# Tuning a minibinder against a Cloacibacterium outer membrane beta-barrel protein

The target was an outer membrane beta-barrel domain protein from Cloacibacterium normanense, possibly just one domain of it: MKKLFLVGALALFGAMNAQKSSEATSKGKWVIETNAGSPLHYLGGSTAFSLTSVDGETIWNVGAEGGYFVADNLAVKAGLGLGDFGEDNLTTYRVGVQYYVNSKFPLAADFTGASTGDESINYFGVEGGYAWFVAPNVALTPKLRYNITLDDQKAPSSFQGLIGFSLFF

The starting design was a helical minibinder of 82 residues: DKSFFEKTREQQEKEDAEFKKVAEKIIADDNPEKALEKYIEERKKAGKSSWDALTFFFAYGMMKGNKKLVKIVIEQAAKMLQ

Co-folded model of the target and the binder:
Amino acid sequence: MKKLFLVGALALFGAMNAQKSSEATSKGKWVIETNAGSPLHYLGGSTAFSLTSVDGETIWNVGAEGGYFVADNLAVKAGLGLGDFGEDNLTTYRVGVQYYVNSKFPLAADFTGASTGDESINYFGVEGGYAWFVAPNVALTPKLRYNITLDDQKAPSSFQGLIGFSLFF
Amino acid sequence: DKSFFEKTREQQEKEDAEFKKVAEKIIADDNPEKALEKYIEERKKAGKSSWDALTFFFAYGMMKGNKKLVKIVIEQAAKMLQ
């Protein structure tokens, strides 16, 4: 058990919280999701919320994604975020698809980016996670994401950890 | 001189290096759950994002195969939502 804890923990979470997960991701359902984490890391291409105060200056980001299940376990998703990083404002954006393997393991591929006035960075992203349904229509989703830069002169590719909060309806 | 995204990238790299050091200290602690909780409280009191640290620790724990770190991070995240 301990040797396979990582895999076992994901399977156990799935088994314990699988109730209603297949119904929540059925064709015709909707999802709203936001992610938690650092604004600095979310420039890599996920919508998020964060609030931090540094030396009397407030740095914040808010964002969310909406998705529609065009087939069982398959959603098209789009997201927007806004942030304030002192002298600069950011808009973040995401559009892509997300598939829930066994109605429990979301995998996504998307186009994401962030824009400040005259500058932008953009990525193709791949993302995978585990949807822990804490209620029939509410999931806490730890995720790992890889951002593939579309312009390595502006930004390198990067890994990113996320914790998502999903509401299905 | 440097673009906004270059400065932000450099700051991100510094934060990640610091988070890696902290994650290793938490893993090595006799009571990792308490060590994590204490660090999260210290960040809250300093006006810094706790979610930055938690999302890094989650990713780090997964990549290192450290089940205890992953578990306590998820548990801490759940507590913070109450």
């Amino acid at each position: 058990m301990k040797k396979l804890f990582l895999v076992g923990a994901l399977a156990l979470f799935g088994a314990m919280n699988a109730q209603k997960s297949s119904e929540a991701t059925s064709k015709g359902k909707w999802v709203i999701e936001t992610n938690a984490g650092s604004p600095l890391h979310y420039l890599g291409g996920s919508t998020a919320f964060s609030l931090t105060s540094v030396d009397g200056e407030t740095i914040w980001n808010v964002g969310a994604e909406g998705g529609y299940f065009v087939a069982d376990n398959l959603a098209v998703k789009a997201g927007l975020g806004l942030g304030d990083f002192g002298e600069d404002n950011l808009t973040t954006y995401r559009v892509g698809v997300q598939y829930y393997v066994n109605s429990k393991f979301p995998l996504a591929a998307d186009f994401t980016g962030a824009s400040t006035g005259d500058e932008s960075i953009n990525y193709f992203g791949v993302e995978g996670g585990y949807a822990w349904f804490v209620a029939p229509n509410v999931a806490l989703t730890p995720k790992l994401r890889y951002n593939i830069t579309l312009d390595d002169q502006k930004a390198p590719s990067s890994f990113q950890g996320l914790i998502g909060f999903s509401l299905f309806f | 001189d440097k673009s906004f995204f270059e400065k932000t990238r450099e700051q991100q790299e510094k934060e990640d290096a610091e988070f890696k050091k902290v994650a290793e200290k938490i893993i090595a602690d006799d009571n990792p759950e308490k060590a994590l909780e204490k660090y999260i409280e210290e960040r809250k009191k300093a006006g810094k994002s706790s979610w930055d640290a938690l999302t890094f620790f989650f990713a780090y724990g997964m990549m290192k195969g450290n089940k205890k770190l992953v578990k306590i991070v998820i548990e801490q995240a759940a507590k913070m939502l109450q």

The site combined strands and loops of the target. Binder helix 1 lay against the target's Leu40 and His41 and a strand patch including Phe85, Leu90, Thr116 and Ile121. Helix 3 covered the target loop from Ala36 to Ser38 and the strands carrying Leu144 and Ile163, while helix 4 reached Trp132, Leu140 and Phe165.

Nothing here was measured experimentally; all structures and binding effects were computational predictions. Each step changed the best design so far, called the parent sequence, and was compared with it.

## Step 1: K7R/E15Q/W51M

With K7R/E15Q/W51M, predicted affinity fell, and the starting design remained the parent sequence. The variant could not be placed reliably on the target.

In helix 1, binder Lys7 had made no consistent contact, and Glu15 had rested on the target's Leu40. In helix 3, Trp51 had covered the target's Ala36, Ile163 and Phe165. Trading that broad ring for a slim, flexible methionine was a plausible cause, although the three changes could not be separated.

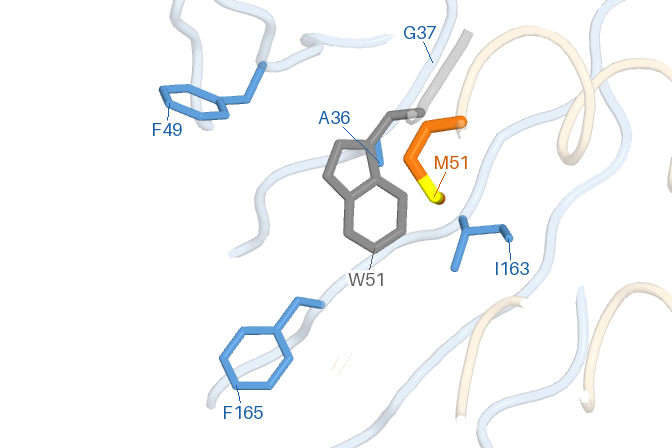
W51M near the target's Ala36, Ile163 and Phe165, with the old side chain in gray, the new one in orange and target residues in blue. The close-ups each come from a single predicted structure, whose polar contacts are dashed; the text follows the consensus of the predictions, so the two can differ.

## Step 2: T8V/Q12E/W51M

T8V/Q12E/W51M underperformed in silico and was dropped. In helix 1, binder Val8 kept threonine's contacts with the target's Leu40 and Leu43 and added Phe85, while Glu12 lay against Leu40 and His41 as glutamine had.

The losses were in helix 3. Binder Met51 still touched the target's Ala36 and Ile163 but no longer reached Phe165, and binder Asp52 lost its hydrogen bond to the backbone of target Ser38. This again suggested, without proving it, that methionine covered too little of the patch.

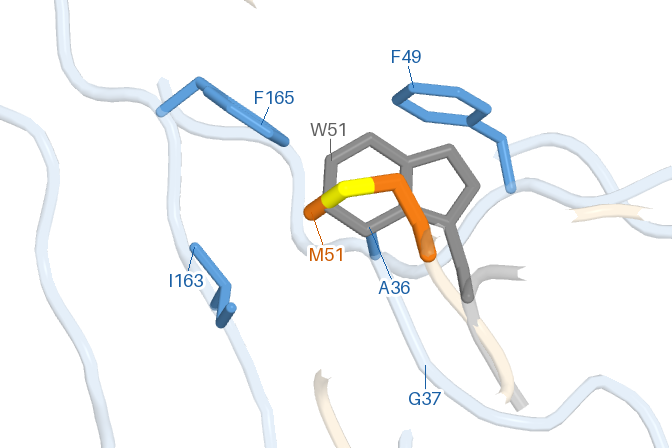
W51M beside the target's Ala36, Gly37, Phe49, Ile163 and Phe165.

## Step 3: Q12E/A59Y/I74L

The modelled interface improved with Q12E/A59Y/I74L, which became the parent sequence. Binder Ala59, in helix 3, had only grazed the target's Leu144 and Gly161, whereas tyrosine lay against Phe159 and Gly161. Glycine has no side chain, so it can leave room for a neighbouring ring.

Binder Glu12 moved from the target's Leu40 and His41 to Pro39, Leu40 and Tyr42. In helix 4, Leu74 met the target's Pro142, where isoleucine had met Trp132. Binder Met63 also gained target Leu144, while Trp51 lost Ile163. Better coverage of the strands may have helped, but no single change could be credited.

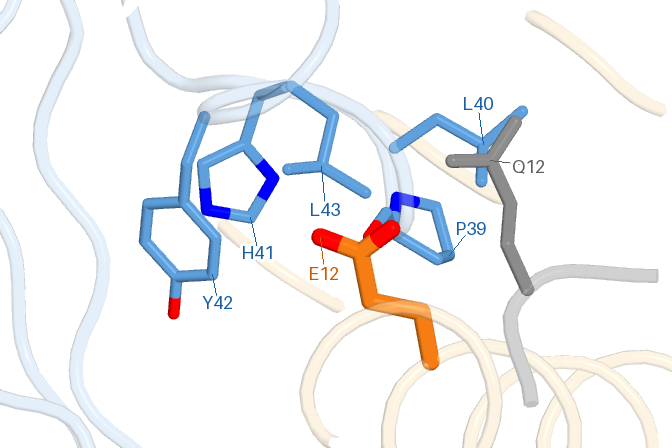
Q12E alongside the target's Pro39, Leu40, His41, Tyr42 and Leu43.

## Step 4: Q11E

Predicted affinity decreased sharply with Q11E, so the parent sequence stayed. Binder Gln11, in helix 1, had been resting on the target's Ile59, and the variant yielded no trustworthy binding arrangement.

Glutamate has nearly the shape of glutamine but carries a negative charge. That charge was probably costly beside a hydrophobic residue, and the target's nearby Glu57 may have repelled it.

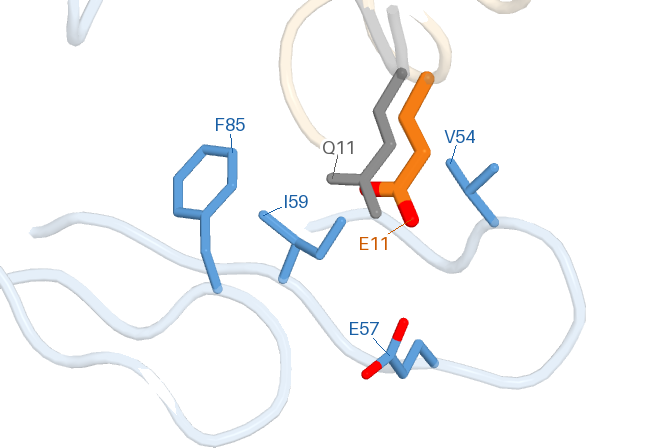
Q11E laid onto the parent's pose, near the target's Val54, Glu57, Ile59 and Phe85.

## Step 5: Q11N/T55V/Y59F

Q11N/T55V/Y59F underperformed by a wide margin in silico and was discarded. The shorter binder Asn11 left the target's Ile59 and only brushed Val54. In helix 3, Val55 kept threonine's packing on the target's Ala36, Gly37, Leu162 and Ile163 but, lacking a hydroxyl, lost the hydrogen bond to the Gly37 backbone.

Binder Phe59 left the target's Phe159 and spread onto Pro142, Lys143, Leu144 and Leu162. Meanwhile, binder Phe58 lost Lys143 and Leu144, and Met62 lost Leu144. The new ring seemed to have displaced its neighbours, though any of the changes could have contributed.

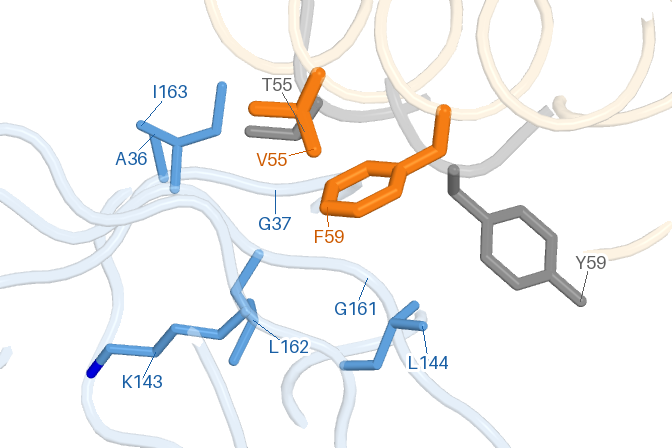
T55V and Y59F among the target's Ala36, Gly37, Lys143, Leu144, Gly161 and Ile163.

## Step 6: T55N

T55N raised predicted affinity and was carried forward. Binder Thr55 had hydrogen-bonded to the backbone of target Gly37. Asparagine instead bonded to the backbones of Ala36 and Ile163 while lying against Gly161 and Leu162. Its amide can both donate and accept hydrogen bonds, which probably suited it to bridging this loop and strand.

Elsewhere, binder Phe4 gained the target's Leu40, Glu15 hydrogen-bonded to His41, and Phe19 also met His41. Binder Glu12, Trp51 and Tyr59 lost the target's Leu40, Phe49 and Gly161, respectively. The benefit belonged to this one change, but may have included that wider resettling.

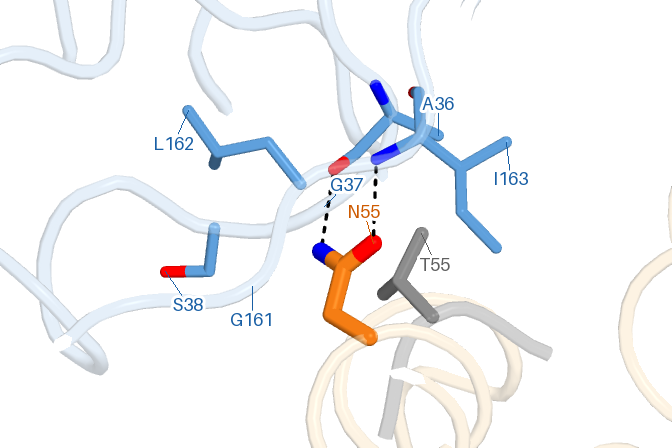
T55N with the target's Ala36, Gly37, Ser38, Gly161, Leu162 and Ile163.

## Step 7: W51L/N55F/M63R

Predicted affinity was far lower for W51L/N55F/M63R, and the parent sequence was kept. No dependable complex emerged.

All three changes altered contacts made by helix 3. Leucine shrank the binder's cover over the target's Ala36 and Ile163, phenylalanine could not make Asn55's backbone hydrogen bonds, and arginine put a charge where Met63 had touched target Leu144. Each was a reasonable suspect.

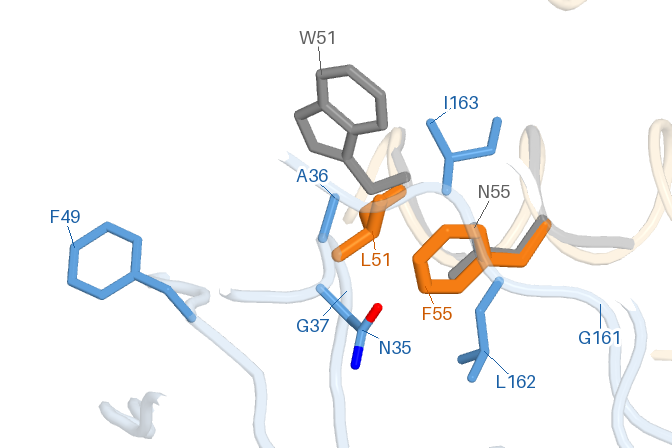
N55F and W51L laid onto the parent's pose, near the target's Ala36, Gly37, Gly161 and Ile163.

## Step 8: F4W/E12Q/A77L

The modelled interface deteriorated severely with F4W/E12Q/A77L, which was set aside. Its position on the target was too uncertain for contacts to be read.

Binder Phe4, in helix 1, had nestled among the target's Leu40, Asp88, Leu90 and Thr116. Glu12 had touched the target's His41 and Tyr42, and Ala77, in helix 4, had touched Ile163. The larger side chains at positions 4 and 77 may have crowded places that were already filled.

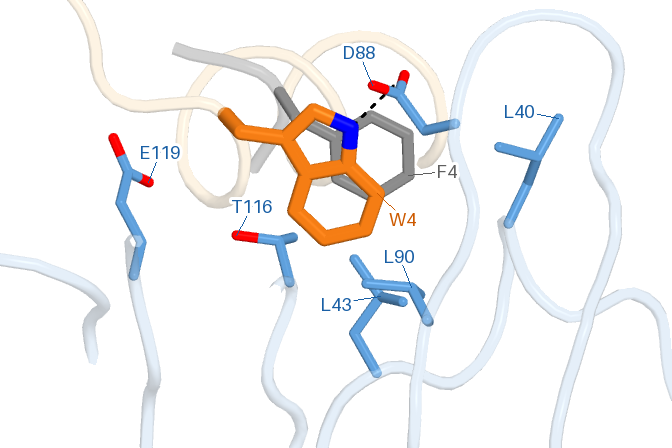
F4W near the target's Leu40, Asp88, Leu90 and Thr116.

## Step 9: S3R

With S3R, predicted affinity fell steeply, leaving the parent sequence unchanged. Binder Ser3, in the loop before helix 1, had made only glancing contact with the target's Glu119. Arginine formed a salt bridge with target Glu87.

However, binder Gly47 lost its backbone hydrogen bond with the target's Ser53, Trp51 lost Ile163, and Asp52 lost its packing against Ser38. Reaching the new partner may have shifted the whole binder, costing more than the salt bridge returned.

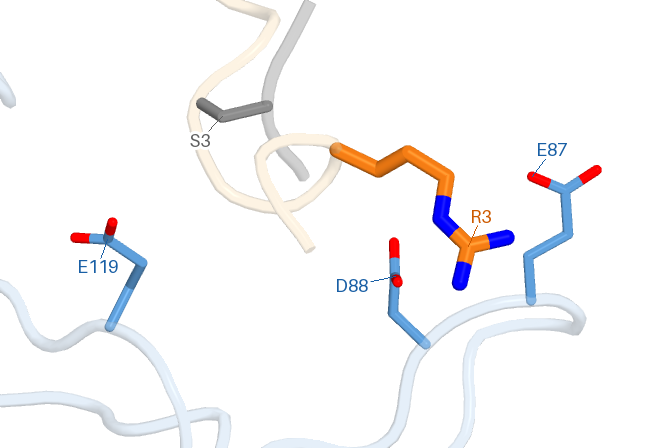
S3R beside the target's Glu87, Asp88 and Glu119.

## Step 10: D52E/A78T/Q82E

Predicted affinity decreased with D52E/A78T/Q82E, and these changes were not kept. Binder Asp52 had hydrogen-bonded to the backbone of target Ser38 and rested against Ser38 and His41. Glutamate retained only the packing on Ser38, and binder Phe19 also lost His41.

In helix 4, Thr78 touched the target's Trp132 as alanine had, while binder position 82 made no lasting contact in either form. The likeliest explanation was that glutamate's extra carbon misplaced the carboxylate at position 52, though this was not tested alone.

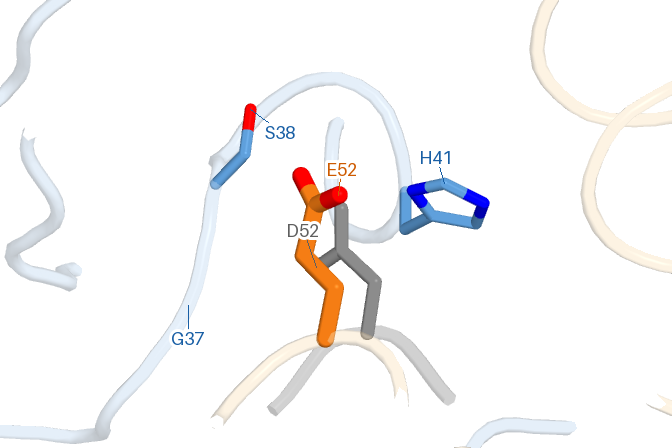
D52E next to the target's Gly37, Ser38 and His41.

## Step 11: F4E

F4E greatly underperformed the parent sequence in silico and was dropped. The variant found no convincing position on the target.

The change removed the binder ring that had sat among the target's Leu40, Asp88, Leu90 and Thr116, and introduced a negative charge near Asp88 and Glu119. Lost hydrophobic packing and charge repulsion probably both mattered.

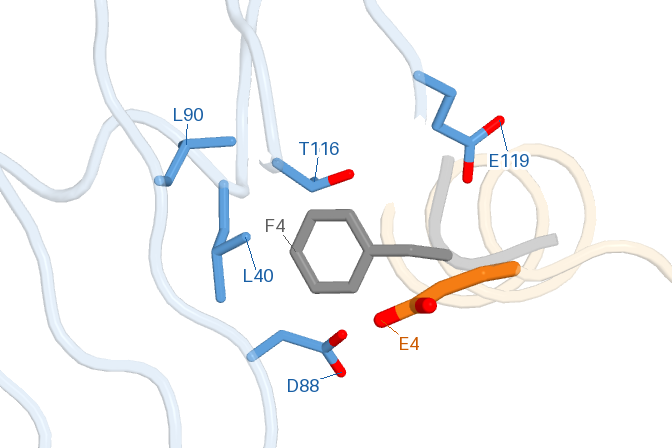
F4E laid onto the parent's pose, near the target's Leu40, Asp88, Leu90, Thr116 and Glu119.

## Step 12: W51V

The modelled interface deteriorated markedly with W51V, so tryptophan stayed. Binder Trp51 had spanned the target's Ala36 and Ile163, but valine reached only Ala36. Helix 1 loosened too, with binder Phe4 losing the target's Leu40, and Phe5 and Thr8 losing Leu43.

This isolated change supported what the methionine and leucine variants had suggested: hydrophobicity alone seemed insufficient here without tryptophan's large surface.

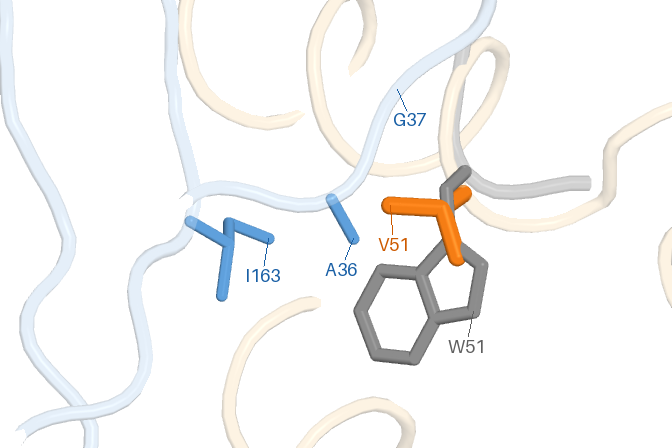
W51V near the target's Ala36, Gly37 and Ile163.

## Step 13: D16N/F56Y/A78L

Predicted affinity rose with D16N/F56Y/A78L, which became the new parent sequence. In helix 1, binder Asn16 gave up aspartate's hydrogen bond to the target's His41 and only skimmed it. Binder position 56, in helix 3, had no persistent target contact as either phenylalanine or tyrosine.

Binder Leu78 lay against the target's Trp132 like the alanine before it, but offered the ring more hydrophobic surface. Binder Asp52 gained a further hydrogen bond to target Ser38, while Phe4 lost Leu40. The leucine and the new bond may have helped, but the contacts did not settle the cause.

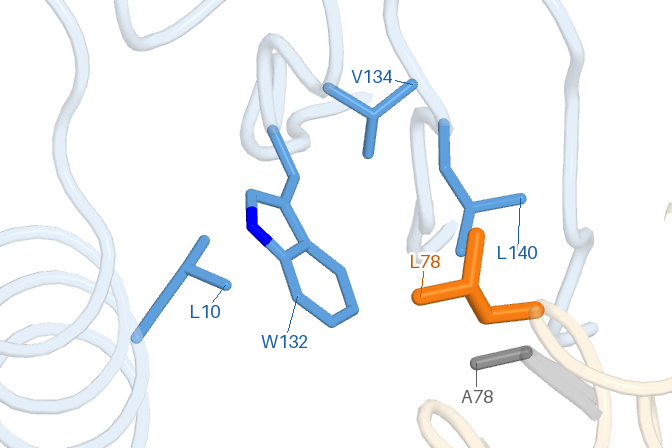
A78L beside the target's Trp132, Val134 and Leu140.

## Step 14: F4Y/E12Q/M63K

For F4Y/E12Q/M63K, predicted affinity was lower, and the parent sequence stood. Binder Phe4 had touched the target's Phe85, Asp88, Leu90 and Thr116. Tyrosine kept only Thr116, adding a hydrogen bond through its backbone to Glu119. Binder Lys63 lost methionine's contact with target Leu144.

Binder Gln12 gained hydrogen bonds to the target's His41, including its backbone. These apparently did not make up for the hydrophobic packing lost at positions 4 and 63.

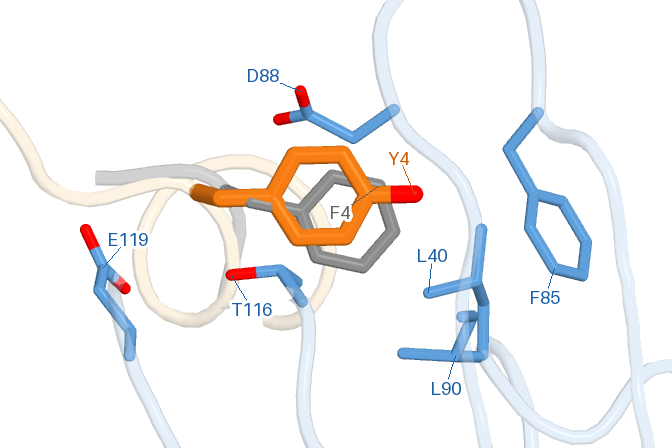
F4Y among the target's Phe85, Asp88, Leu90, Thr116 and Glu119.

## Step 15: E12K/N16D/M62A

E12K/N16D/M62A left predicted affinity about the same, and the parent sequence was retained. Binder Lys12 rested on the target's Leu40 where glutamate had met His41, and Asp16 only skimmed His41, as asparagine had. In helix 3, Ala62 still touched target Leu144 despite being much smaller than methionine.

Binder Trp51 lost the target's Ile163, and Met63 lost Leu144. The changed positions appeared fairly tolerant, although opposing effects could have cancelled.

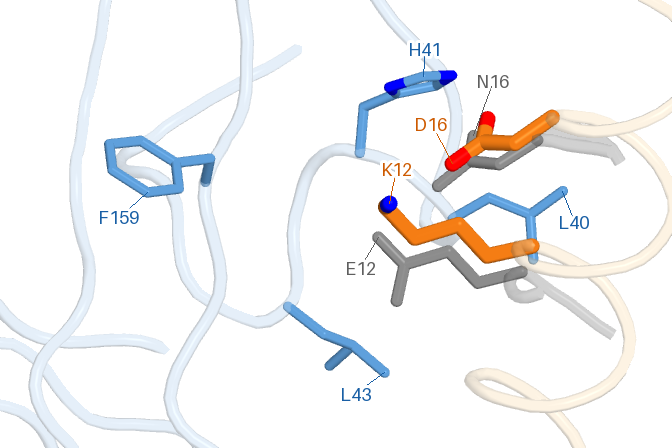
E12K and N16D near the target's Leu40, His41, Leu43 and Phe159.

## What the predictions favored

The best design came from step 13 and carried Q12E/D16N/T55N/F56Y/A59Y/I74L/A78L. It far outperformed the starting design in silico, and its interface was predicted with confidence.

Its sequence was: DKSFFEKTREQEEKENAEFKKVAEKIIADDNPEKALEKYIEERKKAGKSSWDALNYFFYYGMMKGNKKLVKIVLEQALKMLQ

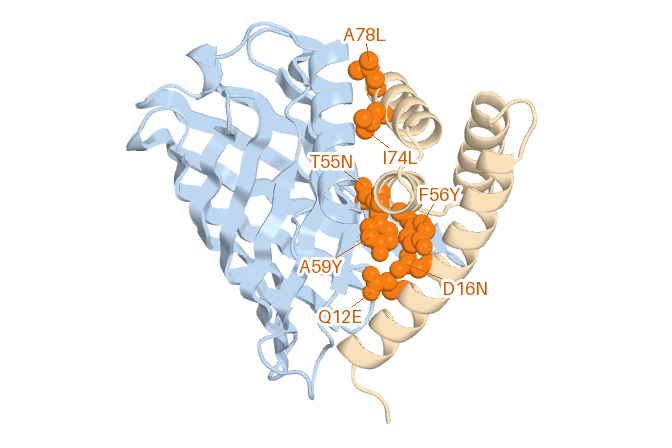
The final complex, with the target in pale blue, the binder in pale orange and side chains that differ from the start as orange spheres.

The predictions favored large hydrophobic anchors. Binder Phe4 covered the target patch around Phe85 and Leu90, where tryptophan, tyrosine and glutamate all appeared in poorer variants. Binder Trp51 covered the target's Ala36, Ile163 and Phe165, and every variant with a smaller residue there fared worse. Binder Phe5, Phe58 and Tyr59, Met63, Leu74 and Leu78 extended the packing across the strands, though none was tested alone.

Polar side chains were favored where they could reach the target's backbone. Binder Asn55, bridging the target's Ala36 and Ile163, gave the only gain traced to a single change, and the short Asp52 appeared to suit target Ser38. Binder position 11 did best as neutral glutamine, while positions 12, 16 and 62 seemed more forgiving.

The predictions argued against a negative charge at binder positions 4 and 11, arginine at position 3, and probably a positive charge at position 63 beside the target's Leu144. A new salt bridge or hydrogen bond did not pay off in the models when existing packing was lost along with it.